# Variants of a minibinder against a bacterial MreB/Mrl protein

The target was a bacterial cell shape determining protein of the MreB/Mrl family.

Target sequence: MFSWLYNMFSSDMGIDLGTANTLVYVKGEGIVLAEPSVVAIEKSTGNVIAVGNEAKRMLGKVPNSIAAIRPMRDGVIADFETVEKMIRYFINKVHNKKLW

Starting binder sequence: DEALVEAALEAVKRKASMKKGRIKRLRLSDGSVAFVYLTPDDDLLIYIVPASALGLVDAIDEDRPYSDEEAAAIFDERRARGLSRTVFVRVRPN

This is the structural model for those sequences.
């Protein structure tokens, strides 16, 4: 099997940042999150309005004040701040479910 | 926990400036140090040593490459002594 599978599932936490989906693994809990790699941002403030499933539903249906984007284009992190916001939102969501 | 998340985010931020096979140290806000290994497959393997244990670990040379085997031996030694927690981050291209 691929070495990344071993590293992913032998670690205390594993994060797979794909262009389409983000997956988070926590040892002892399994896969705790699998959601689209999409962020909805309010253009005037840069504030995150939604990520993941909710943000994906907004693609193509956003008001002019909001941008719904995929920050992981072509496997390159072109906008680290947006990726950071997405990851922190996902982790907070997992943390609020709280098992760790 | 916050240390694992912080280590993951800082490693991802630094990834573009790293060379494969290198281990970099990143200081975390709680005083812990994350040792980040960029694998030959372009993945991030991260070991976090708490501040209380930093005096117990050998220095890492950030300016030379480490093979997978060398990095594993270093990280296994720290894990066997109870000195580290681990994070793996994969950033997949299309």
């Amino acid at each position: 099997m691929f070495s990344w599978l071993y590293n992913m599932f032998s670690s205390d936490m594993g994060i797979d940042l794909g262009t389409a989906n983000t997956l988070v693994y926590v040892k002892g809990e399994g896969i705790v999150l699998a959601e689209p790699s999409v962020v909805a941002i309010e253009k005037s403030t840069g504030n995150v309005i939604a990520v993941g499933n909710e943000a994906k539903r907004m693609l193509g249906k956003v008001p002019n004040s909001i941008a719904a984007i995929r920050p992981m284009r072509d496997g390159v992190i072109a906008d680290f701040e947006t990726v950071e916001k997405m990851i922190r939102y996902f982790i907070n969501k997992v943390h609020n479910k709280k098992l760790w | 926990d916050e240390a694992l998340v912080e280590a993951a985010l800082e490693a991802v931020k630094r990834k573009a400036s790293m060379k494969k096979g290198r281990i970099k140290r990143l200081r975390l806000s709680d005083g812990s140090v994350a040792f980040v290994y960029l694998t030959p497959d372009d993945d991030l393997l991260i070991y976090i040593v708490p501040a209380s244990a930093l005096g117990l670990v050998d220095a890492i040379d950030e300016d030379r490459p480490y093979s997978d085997e060398e990095a594993a031996a270093i990280f296994d030694e720290r894990r066997a002594r109870g000195l580290s927690r681990t994070v793996f981050v994969r950033v997949r291209p299309n």

Every structure and binding outcome here was predicted, and none was measured.

## 1. Thr86His

Thr86His, in the binder's fourth strand, left the score about level. Histidine kept the backbone pairing with target Asp12 and Met13 but lost threonine's side-chain hydrogen bonds to Asp12, which therefore seemed dispensable. The starting sequence remained the working design.

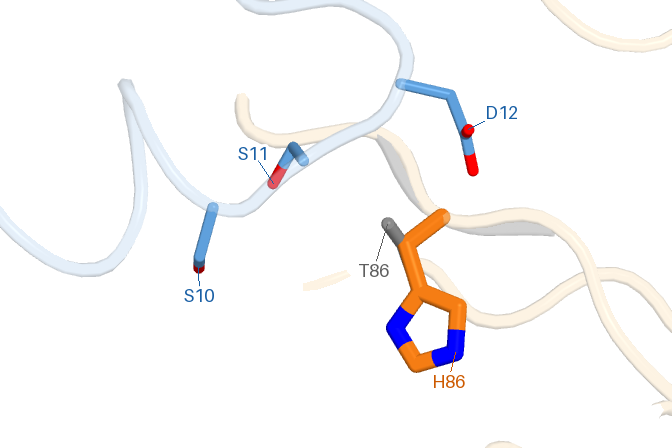
Thr86His beside target Ser10, Ser11 and Asp12, with the old side chain gray, the new one orange and target residues blue. In every panel, a dashed line is a polar contact in that particular model; only those that persist from model to model count as bonds in the text.

## 2. Ala8Tyr/Arg92Trp

By the model, Ala8Tyr/Arg92Trp was far less likely to bind. Tyrosine reached from the first helix to target Leu17 and Ile87, but neighboring helix contacts disappeared. In the fourth strand, tryptophan found new packing while losing arginine's salt bridge to target Asp16 and backbone pairing with Leu17. The bulky rings may have disturbed the fit.

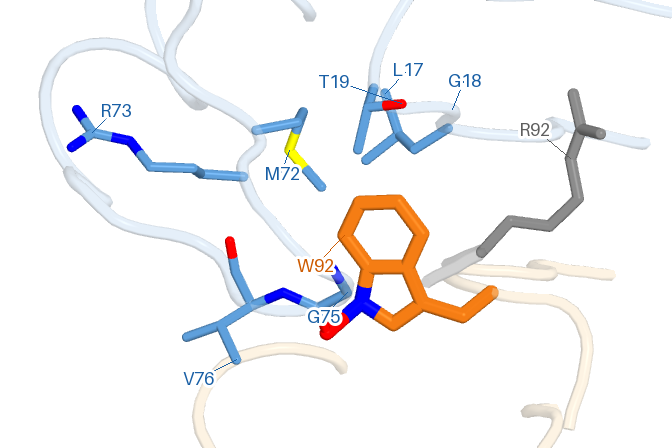
Arg92Trp among target Leu17, Thr19, Met72 and Val76.

## 3. Ala8Ile/Leu9Met

Ala8Ile/Leu9Met was superior by the score and became the working design. Where alanine had only grazed target Ile15, isoleucine rested against Ile87. Methionine kept leucine's contact with target Glu84 and traded Ile87 and Arg88 for Phe80 and Val83. Together, the swaps probably covered this helix's nonpolar face better.

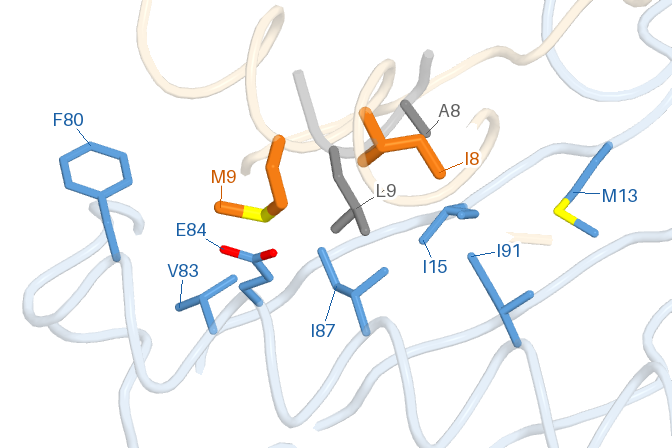
Ala8Ile/Leu9Met facing target Phe80, Val83, Glu84 and Ile87.

## 4. Leu45Tyr/Arg90His

The model rated Leu45Tyr/Arg90His less likely to bind. Tyrosine, like leucine, made only glancing contact from the third strand, and histidine preserved arginine's contacts in the fourth. Binder Met9 lost target Phe80 while binder Val89 gained Leu17, leaving no clear explanation.

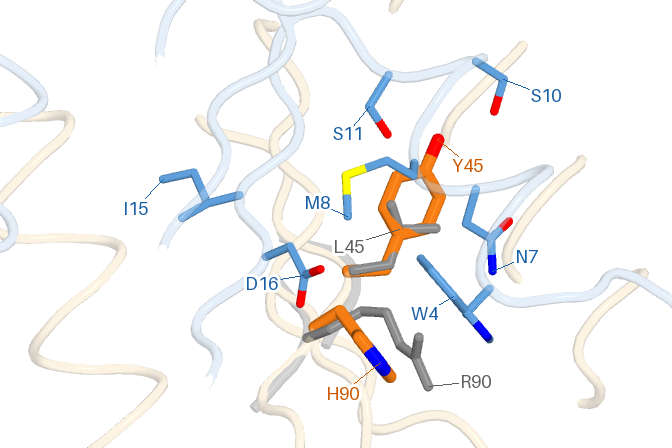
Leu45Tyr/Arg90His near target Trp4, Ser11 and Asp16.

## 5. Val5Met/Val89Asp

Val5Met/Val89Asp scored as inferior. In the first helix, methionine exchanged target Ile91 for Ile87. In the fourth strand, aspartate lost valine's light contact with target Ile15 and Leu17, and the whole binder sat differently. A charge beside those nonpolar residues was a plausible cause, although neither swap was tested alone.

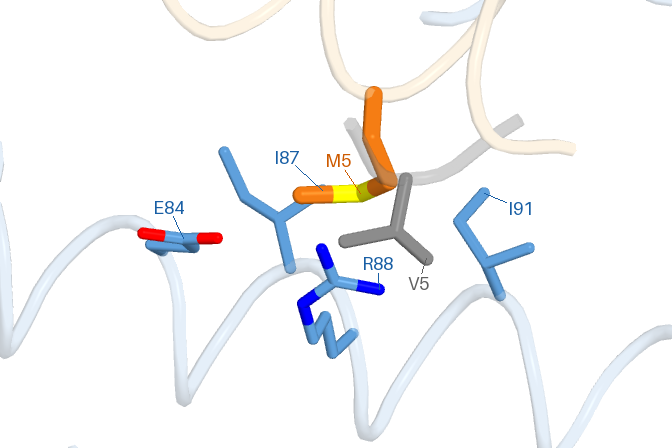
Val5Met beside target Ile87, Arg88 and Ile91.

## 6. Thr86Arg/Pro93Asp

With Thr86Arg/Pro93Asp, the model found binding more likely, and both swaps were carried forward. The long arginine side chain hydrogen-bonded to target Ser10 and Ser11 while the strand pairing held. Aspartate, in the binder's terminal loop, added a hydrogen bond to the backbone of target Gly75. Either set of polar contacts could have helped.

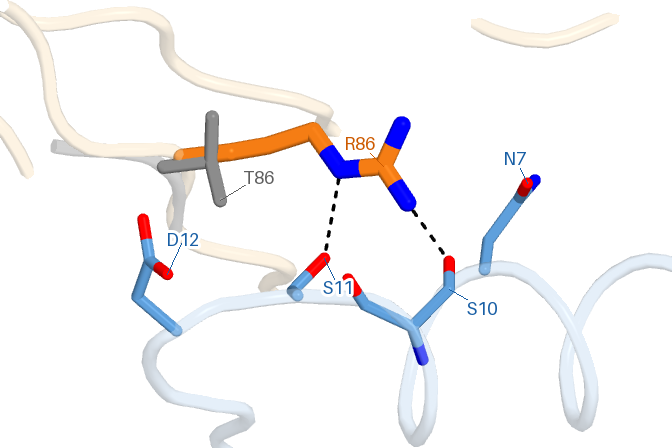
Thr86Arg with target Asn7, Ser10, Ser11 and Asp12.

## 7. Val89Ile/Asp93Pro

The Val89Ile/Asp93Pro mutant roughly tied the working design by the score and was not kept. Isoleucine settled against target Ile15, while proline touched target Gly75 without the hydrogen bond. This hinted that binder Arg86 mattered more than Asp93, unless the isoleucine offset a loss.

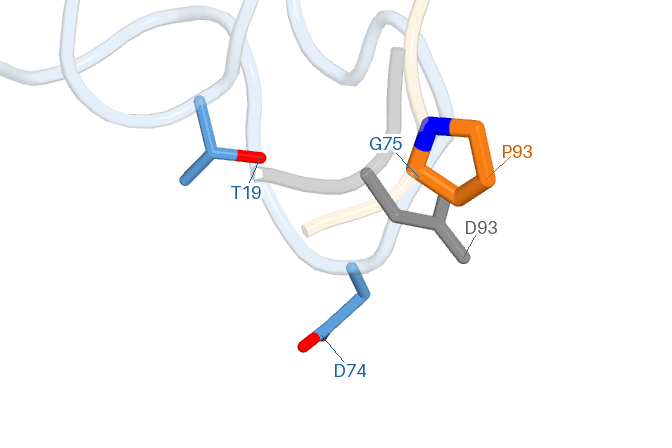
Asp93Pro near target Thr19, Asp74 and Gly75.

## 8. Val12Leu

Val12Leu, in the first helix, made binding more likely by the model and joined the working design. Valine had touched target Ile77 and Phe80; the longer leucine bridged Ile77 and Leu17, probably filling that nonpolar space better. Farther away, binder Pro40 and Asp68 gained contacts with the target's N-terminus.

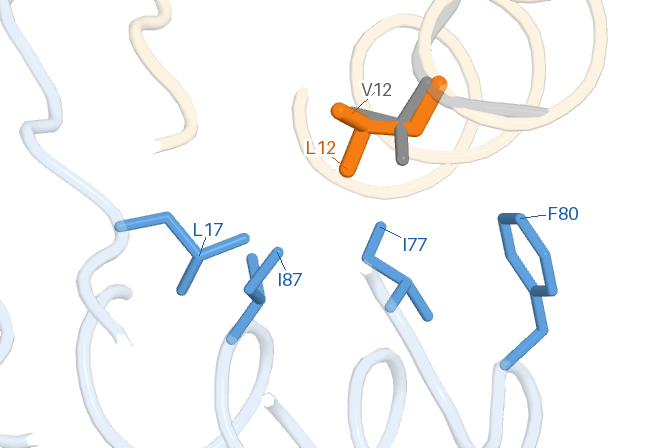
Val12Leu among target Leu17, Ile77, Phe80 and Ile87.

## 9. Leu4Ile/Met9Val

Leu4Ile/Met9Val proved inferior by the score. Leucine had nestled against target Met13, Ile91 and Trp100, whereas isoleucine merely brushed Met13. Valine kept target Glu84 but lost Phe80 and Val83. Both new side chains branch near the backbone, which probably limited their reach from the first helix.

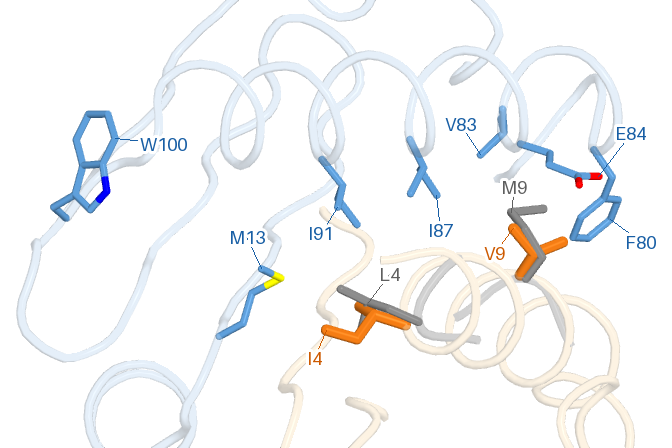
Leu4Ile/Met9Val facing target Met13, Phe80, Val83, Ile91 and Trp100.

## 10. Met9Val/Arg86Thr

Modelled binding became less likely with Met9Val/Arg86Thr. Valine again fell short of target Phe80 and Val83, and threonine hydrogen-bonded to target Asp12 in place of Ser10 and Ser11. Shortening either side chain could have caused the decline.

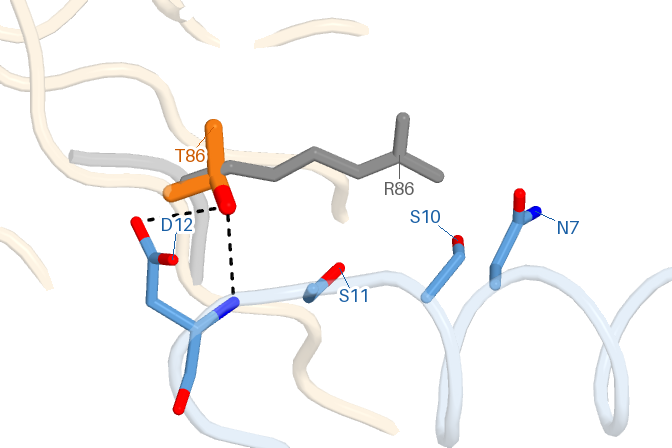
Arg86Thr beside target Ser10, Ser11 and Asp12.

## 11. Glu69Phe

Glu69Phe, in the third helix, made little difference to the score and was set aside. Glutamate had hydrogen-bonded to the backbone of target Met1 and leaned on Phe2, which the new ring only skimmed. Those contacts apparently contributed little.

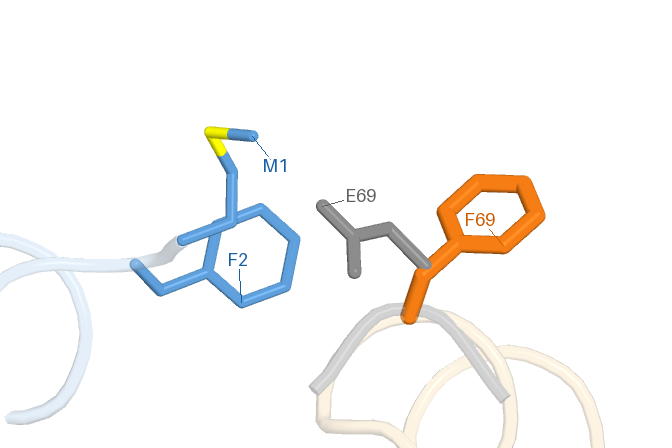
Glu69Phe next to target Met1 and Phe2.

## 12. Ile8Val

By the model, Ile8Val was about as likely to bind as the working design, which kept isoleucine. The smaller valine only grazed target Ile15 and Ile87, so close packing here seemed optional. Contacts from binder Pro40 and Asp68 to the target's N-terminus also lapsed without evident cost.

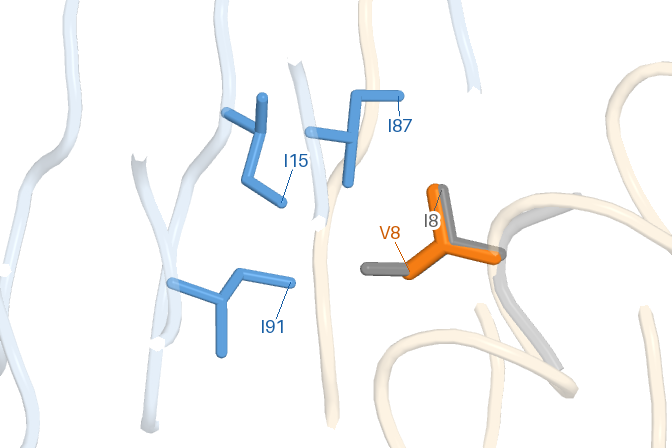
Ile8Val near target Ile15, Ile87 and Ile91.

## 13. Asp68Leu/Arg86Tyr

The score marked Asp68Leu/Arg86Tyr as inferior. Leucine, in the third helix, gave up aspartate's contacts with target Met1 and Phe2. Tyrosine hydrogen-bonded to the backbone of target Asn7 but only lay against Ser10 and Ser11. Because N-terminal contacts had seemed expendable, the lost serine hydrogen bonds were the likelier cause.

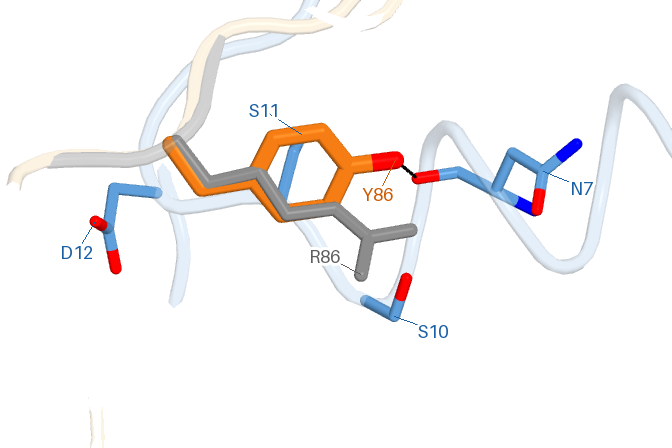
Arg86Tyr with target Asn7, Ser10, Ser11 and Asp12.

## 14. Arg86Thr/Phe88Leu

Arg86Thr/Phe88Leu, both in the fourth strand, lowered the modelled likelihood of binding. The hydrogen bonds to target Ser10 and Ser11 disappeared again. Leucine retained phenylalanine's contacts with target Trp4, Asn7 and Met8, although its smaller surface may also have mattered.

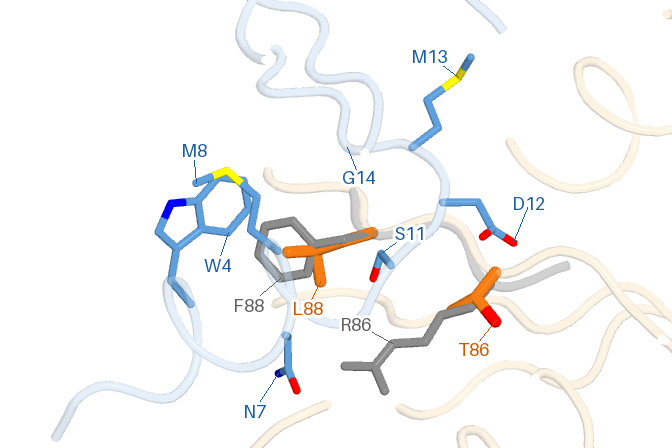
Arg86Thr/Phe88Leu along target Trp4, Asn7, Met8, Ser11 and Asp12.

## 15. Arg79Lys/Val87Arg

Arg79Lys/Val87Arg was an inferior mutant by the score. In the third helix, lysine kept the salt bridge to target Asp12 but lost the hydrogen bond to the Ser10 backbone. The new arginine still touched target Met13, yet neighboring binder Arg86 lost its backbone pairing with that residue, suggesting a disturbed strand.

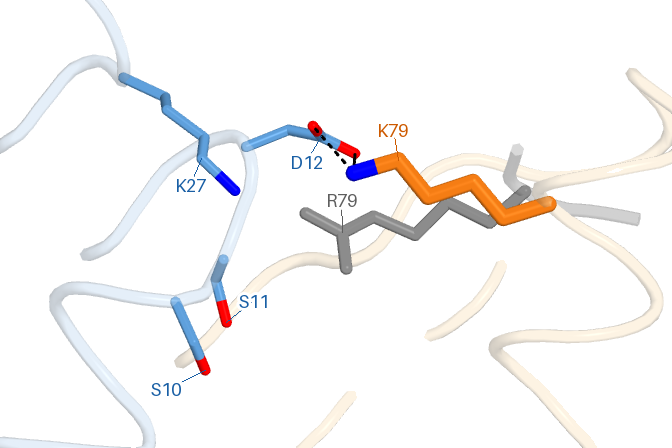
Arg79Lys near target Ser10, Asp12 and Lys27.

## 16. Arg79Asp/Arg86Thr

The model judged Arg79Asp/Arg86Thr less likely to bind. Aspartate replaced the salt bridge to target Asp12 with a like charge, and threonine dropped the hydrogen bonds to target Ser10 and Ser11. Repulsion and lost bonding may both have contributed.

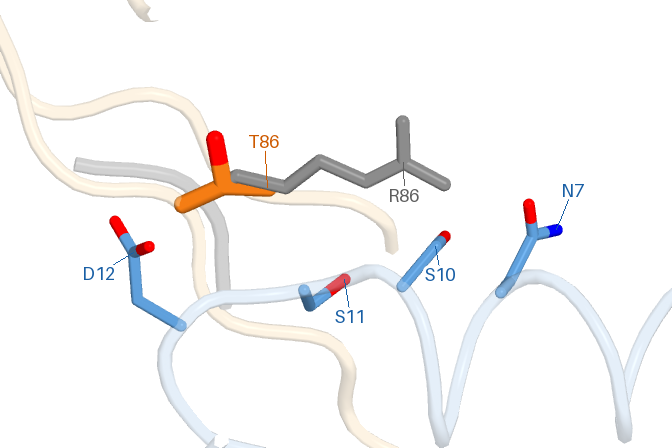
Arg86Thr facing target Asn7, Ser10, Ser11 and Asp12.

## 17. Val5Glu/Asp68Ile

Val5Glu/Asp68Ile came out inferior by the score. Glutamate formed a salt bridge with target Arg88, but binder Glu2 lost its own, and binder Met9 left target Phe80 and Val83. Isoleucine lost aspartate's hold on target Met1 and Phe2. One ion pair had apparently replaced another at the expense of packing.

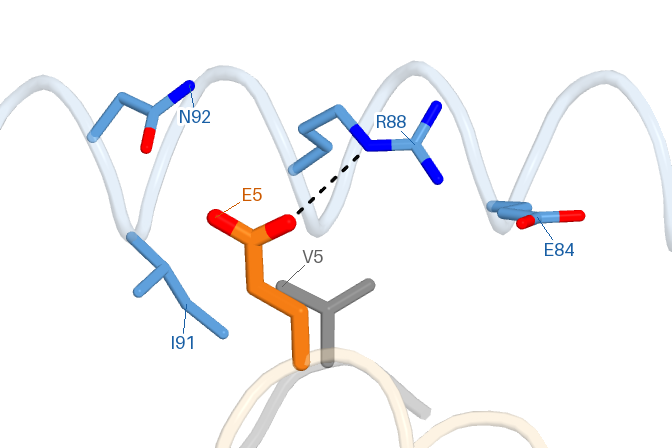
Val5Glu beside target Glu84, Arg88 and Ile91.

## The final design and what the target favors

The best design was mutant 8, carrying Ala8Ile/Leu9Met/Val12Leu/Thr86Arg/Pro93Asp. By the model, it was far more likely to bind than the start.

Final binder sequence: DEALVEAIMEALKRKASMKKGRIKRLRLSDGSVAFVYLTPDDDLLIYIVPASALGLVDAIDEDRPYSDEEAAAIFDERRARGLSRRVFVRVRDN

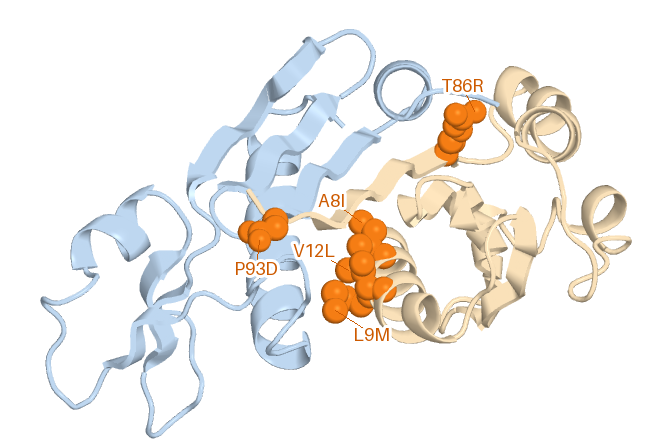
The final complex, with the target pale blue, the binder pale orange and side chains that differ from the start as orange spheres.

The predictions favored a first helix with a nonpolar face of sufficient reach: binder Leu4 and Val5 against target Ile91, Met9 against target Phe80 and Val83, and Leu12 between target Leu17 and Ile77. Position 8 accepted isoleucine or valine. Of the retained swaps, only Val12Leu showed its benefit in isolation.

They also favored a fourth strand paired, through binder positions 86, 88, 90 and 92, with the target backbone from Asp12 to Thr19, with binder Phe88 covering target Trp4 and Met8. Arginines suited the surrounding polar sites: binder Arg86 at the target's Ser10 and Ser11, Arg79 at its Asp12 and Arg92 at its Asp16. Contacts with the target's first two residues seemed to matter less.

The changes to avoid, each inferred from paired swaps, were large rings at binder positions 8 and 92, shorter reach at 4 and 9, charges at 5, 87 and 89, and loss of the arginines at 79 and 86.